# A minibinder against an Acinetobacter family 52 glycosyltransferase

The target, a family 52 glycosyltransferase (or one domain of it) from the Acinetobacter calcoaceticus/baumannii complex, has this sequence: TIFKNSMYLKNKSEFISLFDLKIEKKHHSKVIKIFLGQPLSDYNFPLFNEKKVEYILKILDIDFYFPHPRERKKISSIETIQTDKIFEDYILELLSGEYAVEVYTFFSSAALTVTNLQNVKVFAVVDSEVLTFFLELYNVFEMNDVLLIKLDDV

The starting minibinder has 92 residues: SFGFVDSILNNPGTTQEFEKTFTLEELEEMRRYILRRLKGAEGFDKDFYNLMLTVVRRLENIIRRRGASKLNVLIVAENTDDYINIKVYLRQ

Folding the sequences together gives this model.
Amino acid sequence: TIFKNSMYLKNKSEFISLFDLKIEKKHHSKVIKIFLGQPLSDYNFPLFNEKKVEYILKILDIDFYFPHPRERKKISSIETIQTDKIFEDYILELLSGEYAVEVYTFFSSAALTVTNLQNVKVFAVVDSEVLTFFLELYNVFEMNDVLLIKLDDV
Amino acid sequence: SFGFVDSILNNPGTTQEFEKTFTLEELEEMRRYILRRLKGAEGFDKDFYNLMLTVVRRLENIIRRRGASKLNVLIVAENTDDYINIKVYLRQ
């Protein structure tokens, strides 16, 4: 009975819509992978080492690096986005151009501004040491639809 | 079990409805199931399992915010030639 949706329409007051998600099947849609950068100089974790970051960008097949304005280091392995837009505005513009976006970060709070957007998936890259050190922050990320990627043995 | 997730992907041209009751523990088990499927997934299959992972994460957030022991939900999954659409409703 449910395939025709007639019973559902009759009883829609029994159900409150929580959310509605959609993905396109067409090969014409490109998924763009963006790593959202942040200043890491206050921390001395192996995961944040320059060579390790370049390796992470490679193994995740990241297309573009979105730098933080205060970040002084240059990424050499992939193209760096040059824009005057804040991160959220940049992502919204990409989505209007028929792209799906995957956002990767360590713990940048700017990533949380896009977690509720259709066709955006947000991932936080951690190892065991970083996850333990920032546990409360990563709990907040997970509560906001951010998927953790653990790279302890990659 | 969580085979209904695979049924959504594997039945193009259908609309399926799943009325489910989830505890937080069951949602965590569903998340682990989806992560296992993701390890072998490529192309659109990967996009689909990522979508379902988002569904699970949102349900986990809702159950936690409500402080509830379980959620009664209706999942309506439309699988067409052009897209998959997942609509999730809370049963009052």
């Amino acid at each position: 009975t449910i395939f025709k949706n007639s019973m559902y329409l009759k009883n829609k007051s029994e159900f409150i819509s929580l959310f509605d998600l959609k993905i396109e099947k067409k090969h014409h849609s490109k998924v763009i992978k963006i790593f959202l950068g942040q200043p890491l100089s206050d921390y001395n974790f192996p995961l944040f080492n320059e060579k390790k970051v370049e390796y992470i960008l490679k193994i995740l097949d990241i297309d573009f690096y979105f730098p933080h304005p205060r970040e002084r280091k240059k990424i050499s392995s992939i193209e760096t986005i040059q824009t005057d837009k804040i991160f959220e505005d940049y992502i919204l513009e990409l989505l209007s151009g028929e792209y799906a976006v995957e956002v990767y970060t360590f713990f940048s709070s700017a990533a949380l501004t896009v977690t509720n957007l259709q066709n955006v998936k947000v991932f936080a890259v951690v190892d065991s040491e970083v996850l333990t050190f920032f546990l409360e922050l990563y709990n907040v990320f997970e509560m906001n639809d951010v998927l953790l990627i653990k790279l302890d043995d990659v | 079990s969580f085979g209904f997730v695979d049924s959504i992907l594997n039945n193009p041209g259908t609309t399926q409805e799943f009325e489910k009751t989830f505890t937080l523990e069951e949602l965590e088990e569903m998340r682990r199931y989806i992560l296992r499927r993701l390890k072998g997934a490529e192309g659109f299959d990967k996009d689909f399992y990522n979508l379902m992972l988002t569904v699970v994460r949102r349900l986990e957030n809702i159950i936690r915010r409500r402080g509830a022991s379980k959620l009664n939900v209706l999942i309506v999954a439309e699988n067409t030639d052009d897209y998959i659409n997942i609509k999730v409703y809370l049963r009052q």

## The site

Strand 3 of the binder pairs with the target's backbone between Glu14 and Lys25. Beside it, binder helix 3 covers the target's Leu18, Phe19, Leu21 and Ile23. All structures and binding outcomes here come from computation, and none from experiment. Each variant is compared with the parent sequence, the best design up to that point.

## The rim of the interface

Grafting E60R onto the parent sequence leaves its predicted grip unchanged. The binder's Glu60, in helix 3, has no stable contact, and arginine only grazes the target's Met143, so the reversed charge has little to act on.

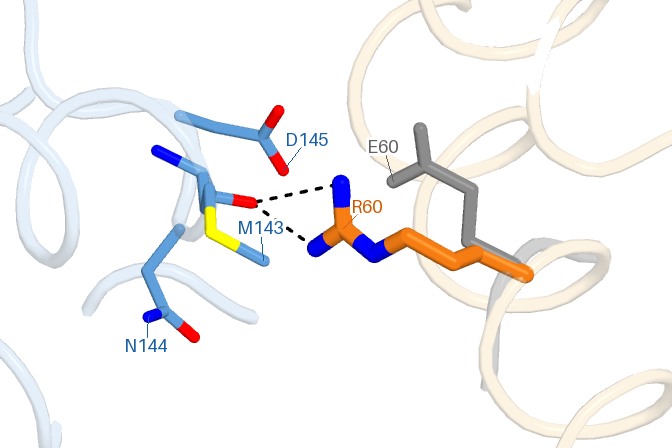
E60R near target Met143, Asn144 and Asp145, with the old side chain in gray, the new one in orange and target residues in blue. These views use one predicted model apiece and draw its polar contacts as dashes; a bond that most other predictions lack is treated as absent in the text.

Edited by L74M, the binder is expected to bind about as strongly. In strand 2, leucine rests against the target's Tyr8 and Phe15. Methionine, similarly hydrophobic, keeps only Phe15, which suggests that the Tyr8 contact matters little.

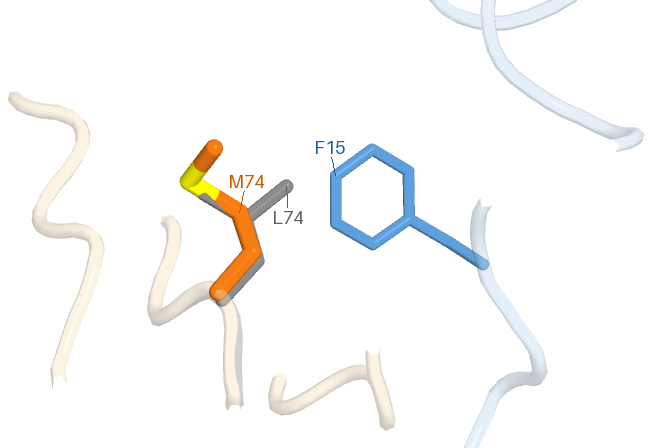
L74M beside target Phe15.

With P12V and L35F together, predicted binding is flat. Loop position 12 merely brushes the target's Lys25 as either proline or valine, and position 35, in helix 2, finds no lasting partner before or after. The pose shifts without evident benefit.

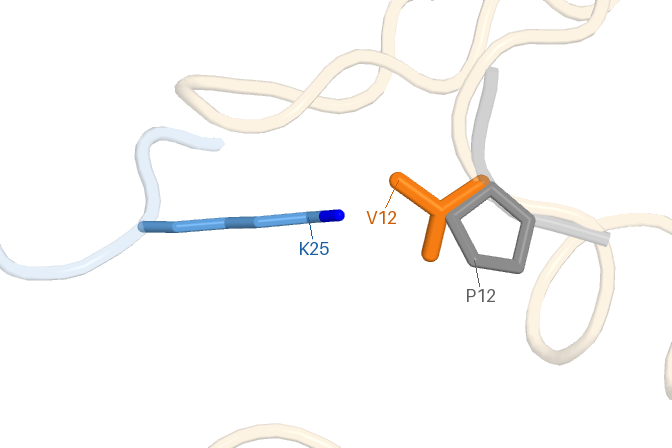
P12V beside target Lys25.

## Helix 3 and strand 3

The N50K and R57Q variant is predicted to bind more avidly than the parent sequence. Neither original helix 3 residue holds a steady contact. Lys50 now lies against the target's Leu60 and hydrogen-bonds to its backbone and to Tyr104, despite the nearby positive charge of target Lys33. Gln57 settles on the target's Leu148 and Lys150, while the binder's Lys46 gains a hydrogen bond to the backbone of target Ile59. The broader footprint probably explains the gain, though the credit cannot be divided. Both swaps are carried forward.

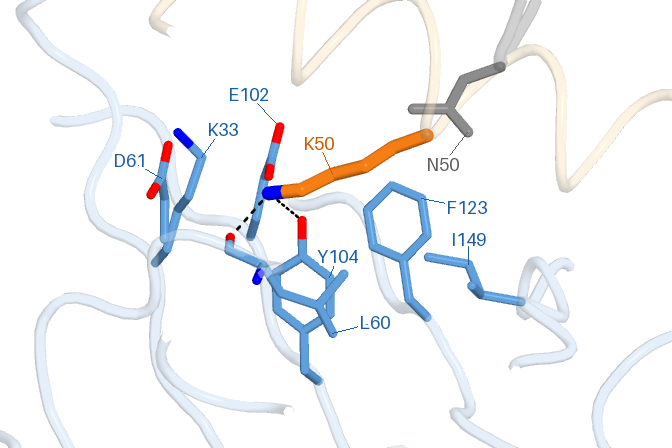
N50K among target Lys33, Leu60, Glu102 and Tyr104.

For the D47K variant, predicted affinity declines. In the parent sequence, Asp47 of helix 3 forms a salt bridge with the target's Lys33, although it also sits near target Glu102. Lysine gives up that bridge and scarcely reaches the target's Ile23 and His27. The binder's Lys50 also loses its bond to target Tyr104, so the acid may help accommodate a lysine so close to Lys33.

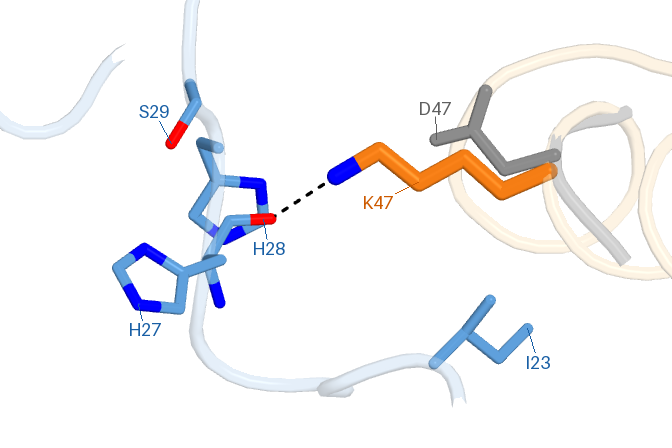
D47K near target Ile23 and His27.

Grafting K46Y onto the parent sequence greatly loosens its modelled grip. Lys46, in helix 3, bonds to the backbone of target Ile59 and leans on Asp61. Tyrosine lies against the target's Lys121 and Leu147 instead, and binder Lys50 loses its bond to the backbone of target Leu60. An uncharged ring seems a poor substitute for a flexible cation here.

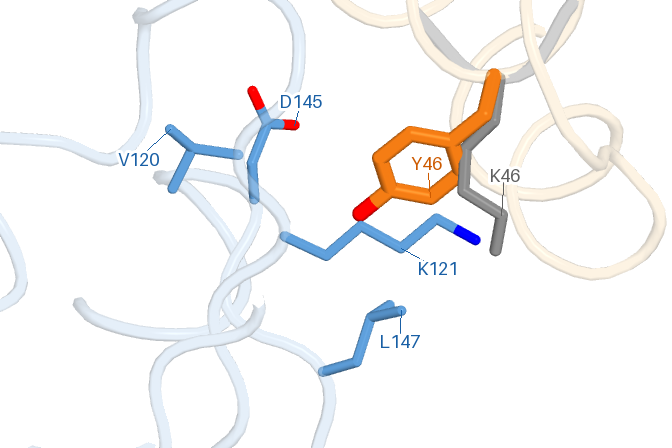
K46Y near target Lys121 and Leu147.

Edited by L90E, the binder is expected to bind much more strongly. Both residues at this strand 3 position pair with the backbone of target Ile16 and touch Leu18, so the local contacts do not explain the gain. Elsewhere, binder Glu17 and Arg58 form salt bridges with target Lys10 and Glu142, respectively, and binder Thr54 bonds to the backbone of target Leu148. Binder Asn85 loses two hydrogen bonds. The effect may be an indirect reseating, and the swap is kept.

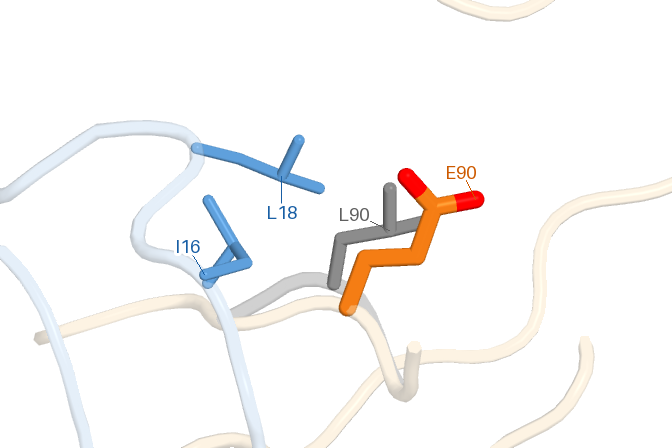
L90E beside target Ile16 and Leu18.

With K46R, predicted binding is flat. Lysine's bond to target Ile59 and its salt bridge with Asp61 give way to arginine's salt bridge with target Glu102 and hydrogen bond to Tyr104, close to Lys33. Unlike tyrosine, arginine keeps the charge and appears to trade one set of polar partners for a comparable one.

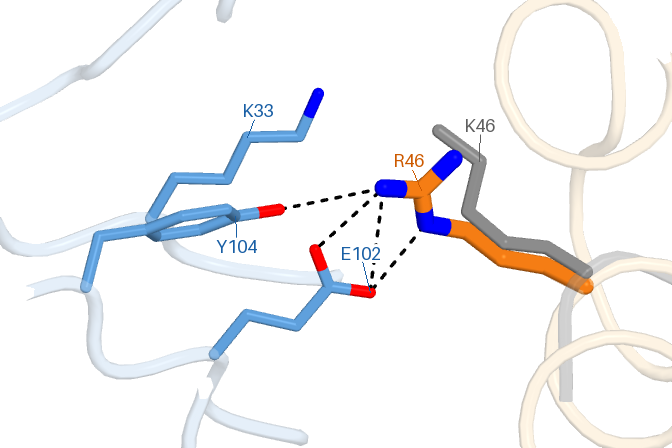
K46R among target Lys33, Glu102 and Tyr104.

## Helix 2 and its neighbours

The L35Y and L53G variant is predicted to bind far less avidly than the parent sequence. Leu35, which by now touches the target's Val154, becomes a tyrosine lying on Ile149 and Lys150. In helix 3, Leu53 gives up its packing on target Ile149, and glycine hardly reaches Leu147. Glycine removes a hydrophobic side chain and tends to destabilize helices, a plausible cause, although neither swap is tested alone.

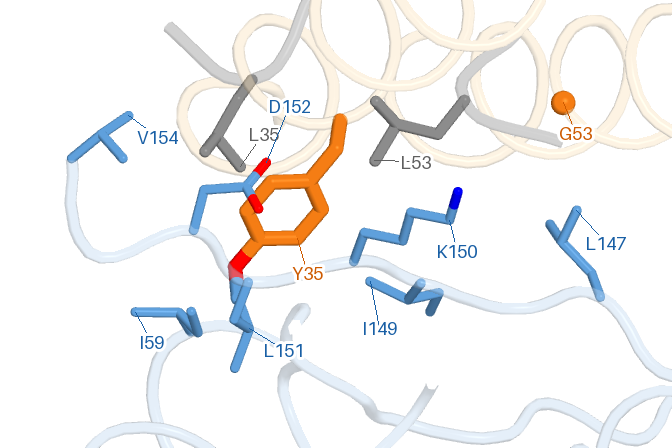
L35Y and L53G near target Leu147, Ile149, Lys150 and Val154.

For L35F alone, predicted affinity improves. Leucine reaches only the target's Val154, whereas phenylalanine spans Ile59, Leu151 and Val154, apparently filling a hydrophobic patch. The same swap made no contact when paired with P12V, so its value probably depends on the intervening changes bringing helix 2 within reach. Phe35 joins the parent sequence.

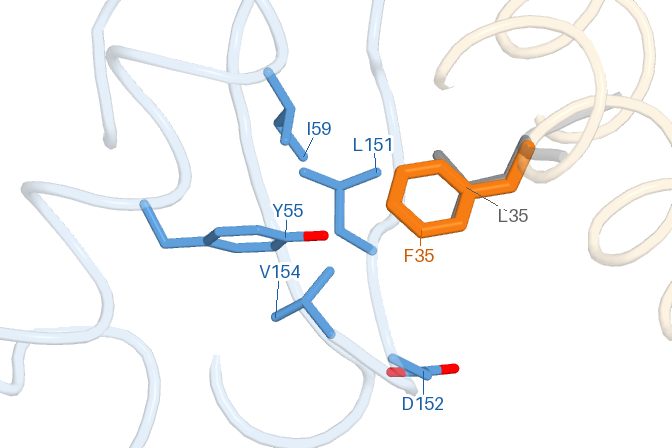
L35F against target Ile59, Leu151 and Val154.

## The paired strands and the helical face

Grafting N85E and R91K, both in strand 3, onto the parent sequence leaves its predicted grip unchanged. Asn85 only skims target residues Asp20 to Lys22. Glutamate packs on Lys22 but brings a like charge near Asp20, effects that may cancel. Lys91 rests on target Phe15 as arginine did.

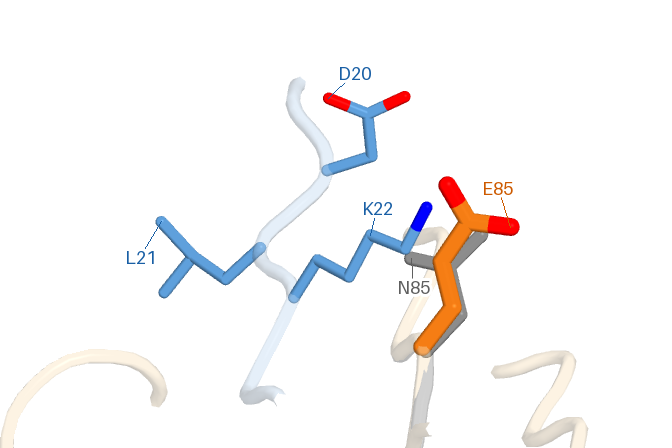
N85E beside target Asp20, Leu21 and Lys22.

Edited by E19N and K50R, the binder is expected to bind much less strongly. Position 19, in strand 1, loses only a glancing contact with target Phe15. Arg50 keeps most of lysine's contacts but lacks its salt bridge with target Glu102. Binder Arg58 and Arg65 also lose links to target Glu142 and Asn139, respectively. The bulkier cation may fit this site poorly, though E19N could contribute.

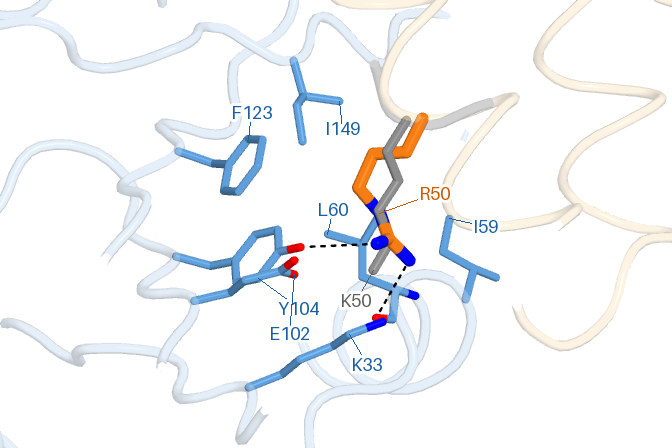
K50R among target Lys33, Leu60, Glu102 and Tyr104.

With Q57S and L59I, both in helix 3, predicted binding is sharply down. Serine is too short to keep glutamine's packing on the target's Leu148 and Lys150. Isoleucine still meets target Phe19 as leucine did, though its branching suits a helix less well. The contacts point toward position 57, without isolating it.

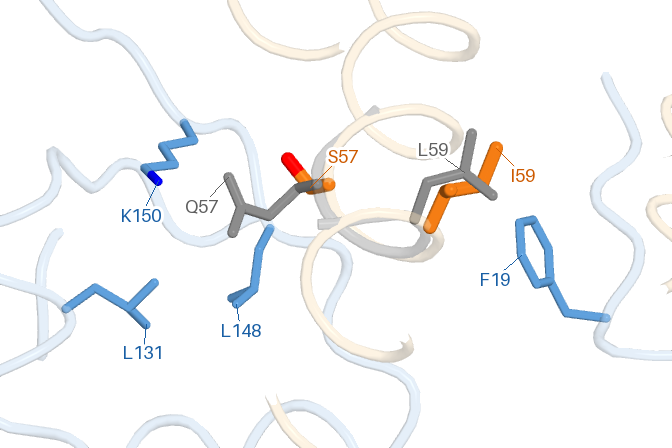
Q57S and L59I near target Phe19, Leu148 and Lys150.

The Q57I variant is predicted to bind far less avidly than the parent sequence. Isoleucine keeps target Leu148 and adds Phe123, Leu147 and Ile149, but leaves Lys150, while binder Lys46 loses its bond to target Ile59. More hydrophobic contact is not enough here. Together with the serine result, this suggests that glutamine's reach and uncharged polar tip suit the position.

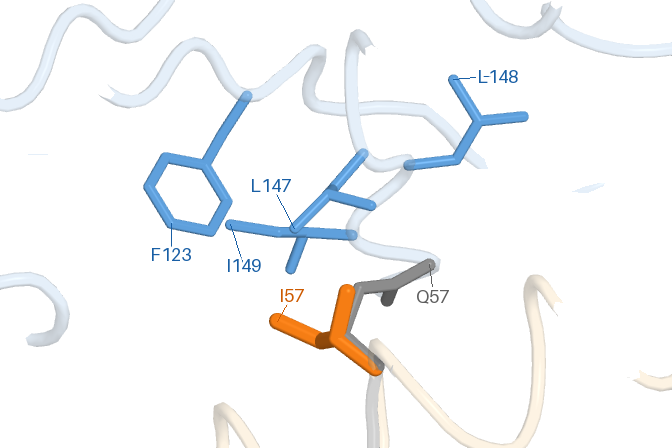
Q57I against target Phe123, Leu147, Leu148 and Ile149.

For the K39Q variant, predicted affinity holds steady. In helix 2, glutamine turns lysine's faint contact with target Tyr55 into a hydrogen bond. Binder Lys50 meanwhile loses packing on target Tyr104 and Ile149, which may offset it.

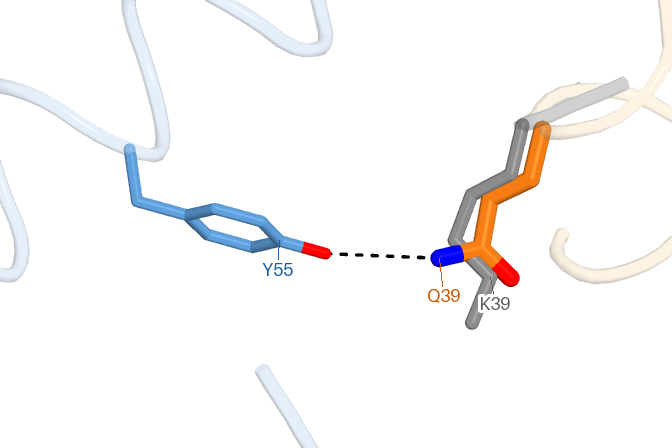
K39Q beside target Tyr55.

Grafting N79K onto the parent sequence leaves its modelled grip unchanged. Asn79, in strand 2, hydrogen-bonds to the target's Lys25, whereas lysine finds no partner. Binder Thr80 and Ile84 also lose contacts with Lys25, so this end of the pairing appears tolerant.

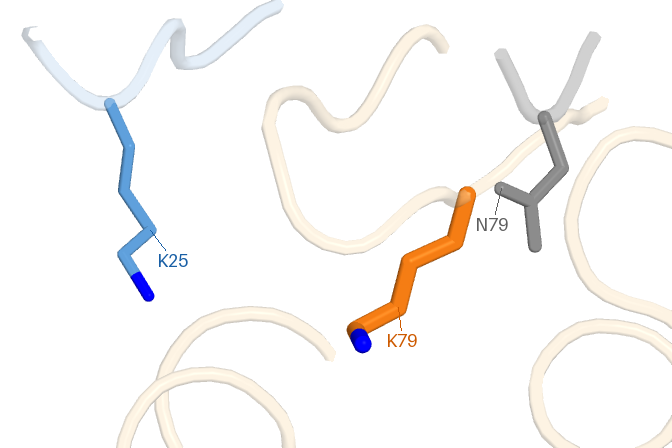
N79K near target Lys25.

Edited by K50M and N85Q, the binder is expected to bind much less strongly. Methionine still packs on the target's Leu60 and Tyr104 but cannot reproduce lysine's hydrogen bonds or its salt bridge with Glu102. Gln85 gains a hydrogen bond to target Asp20 and packs on Lys22, where asparagine made only light contact. The lost amine at position 50 is the likelier cause, although the swaps are not separated.

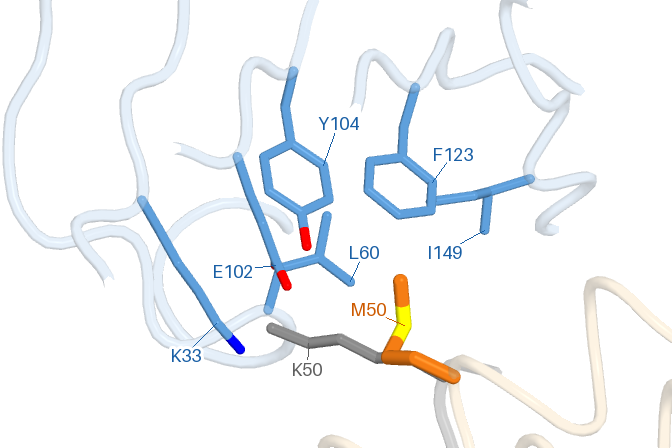
K50M among target Lys33, Leu60, Glu102 and Tyr104.

## What the target wants from a binder

The best design combines L35F, N50K, R57Q and L90E, and is predicted to bind far better than the start, with a confidently modelled interface: SFGFVDSILNNPGTTQEFEKTFTLEELEEMRRYIFRRLKGAEGFDKDFYKLMLTVVQRLENIIRRRGASKLNVLIVAENTDDYINIKVYERQ

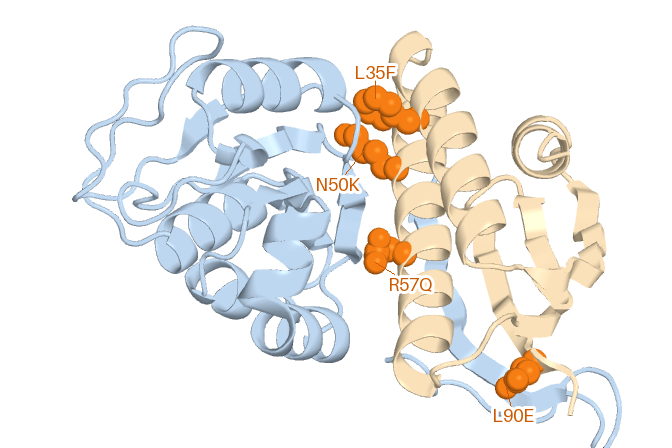
The whole final complex, with the target in pale blue, the binder in pale orange and the side chains that differ from the start as orange spheres.

The predictions favor a binder that pairs strand 3 with the target's Glu14 to Lys25 segment and covers Leu18, Phe19, Leu21 and Ile23 with hydrophobic helix residues, here Phe44, Leu51, Val55, Leu59 and Ile62. Glutamate is preferred to leucine at binder position 90, for reasons that remain unclear.

Beyond that core, they favor binder Lys50 reaching the target's Leu60, Glu102 and Tyr104, supported by a cation at position 46 and aspartate at 47. Binder Gln57 suits target Leu148 and Lys150, Phe35 covers target Ile59, Leu151 and Val154, and Leu53 meets target Ile149. Binder Arg58 and Arg65 complement target Glu142.

The swaps to avoid are tyrosine at binder position 46, lysine at 47 and isoleucine at 57. Glycine at 53, serine at 57 and arginine or methionine at 50 are also suspect, though each appears only alongside another swap. The changes tried at positions 39, 60, 74, 79 and 91 make little predicted difference.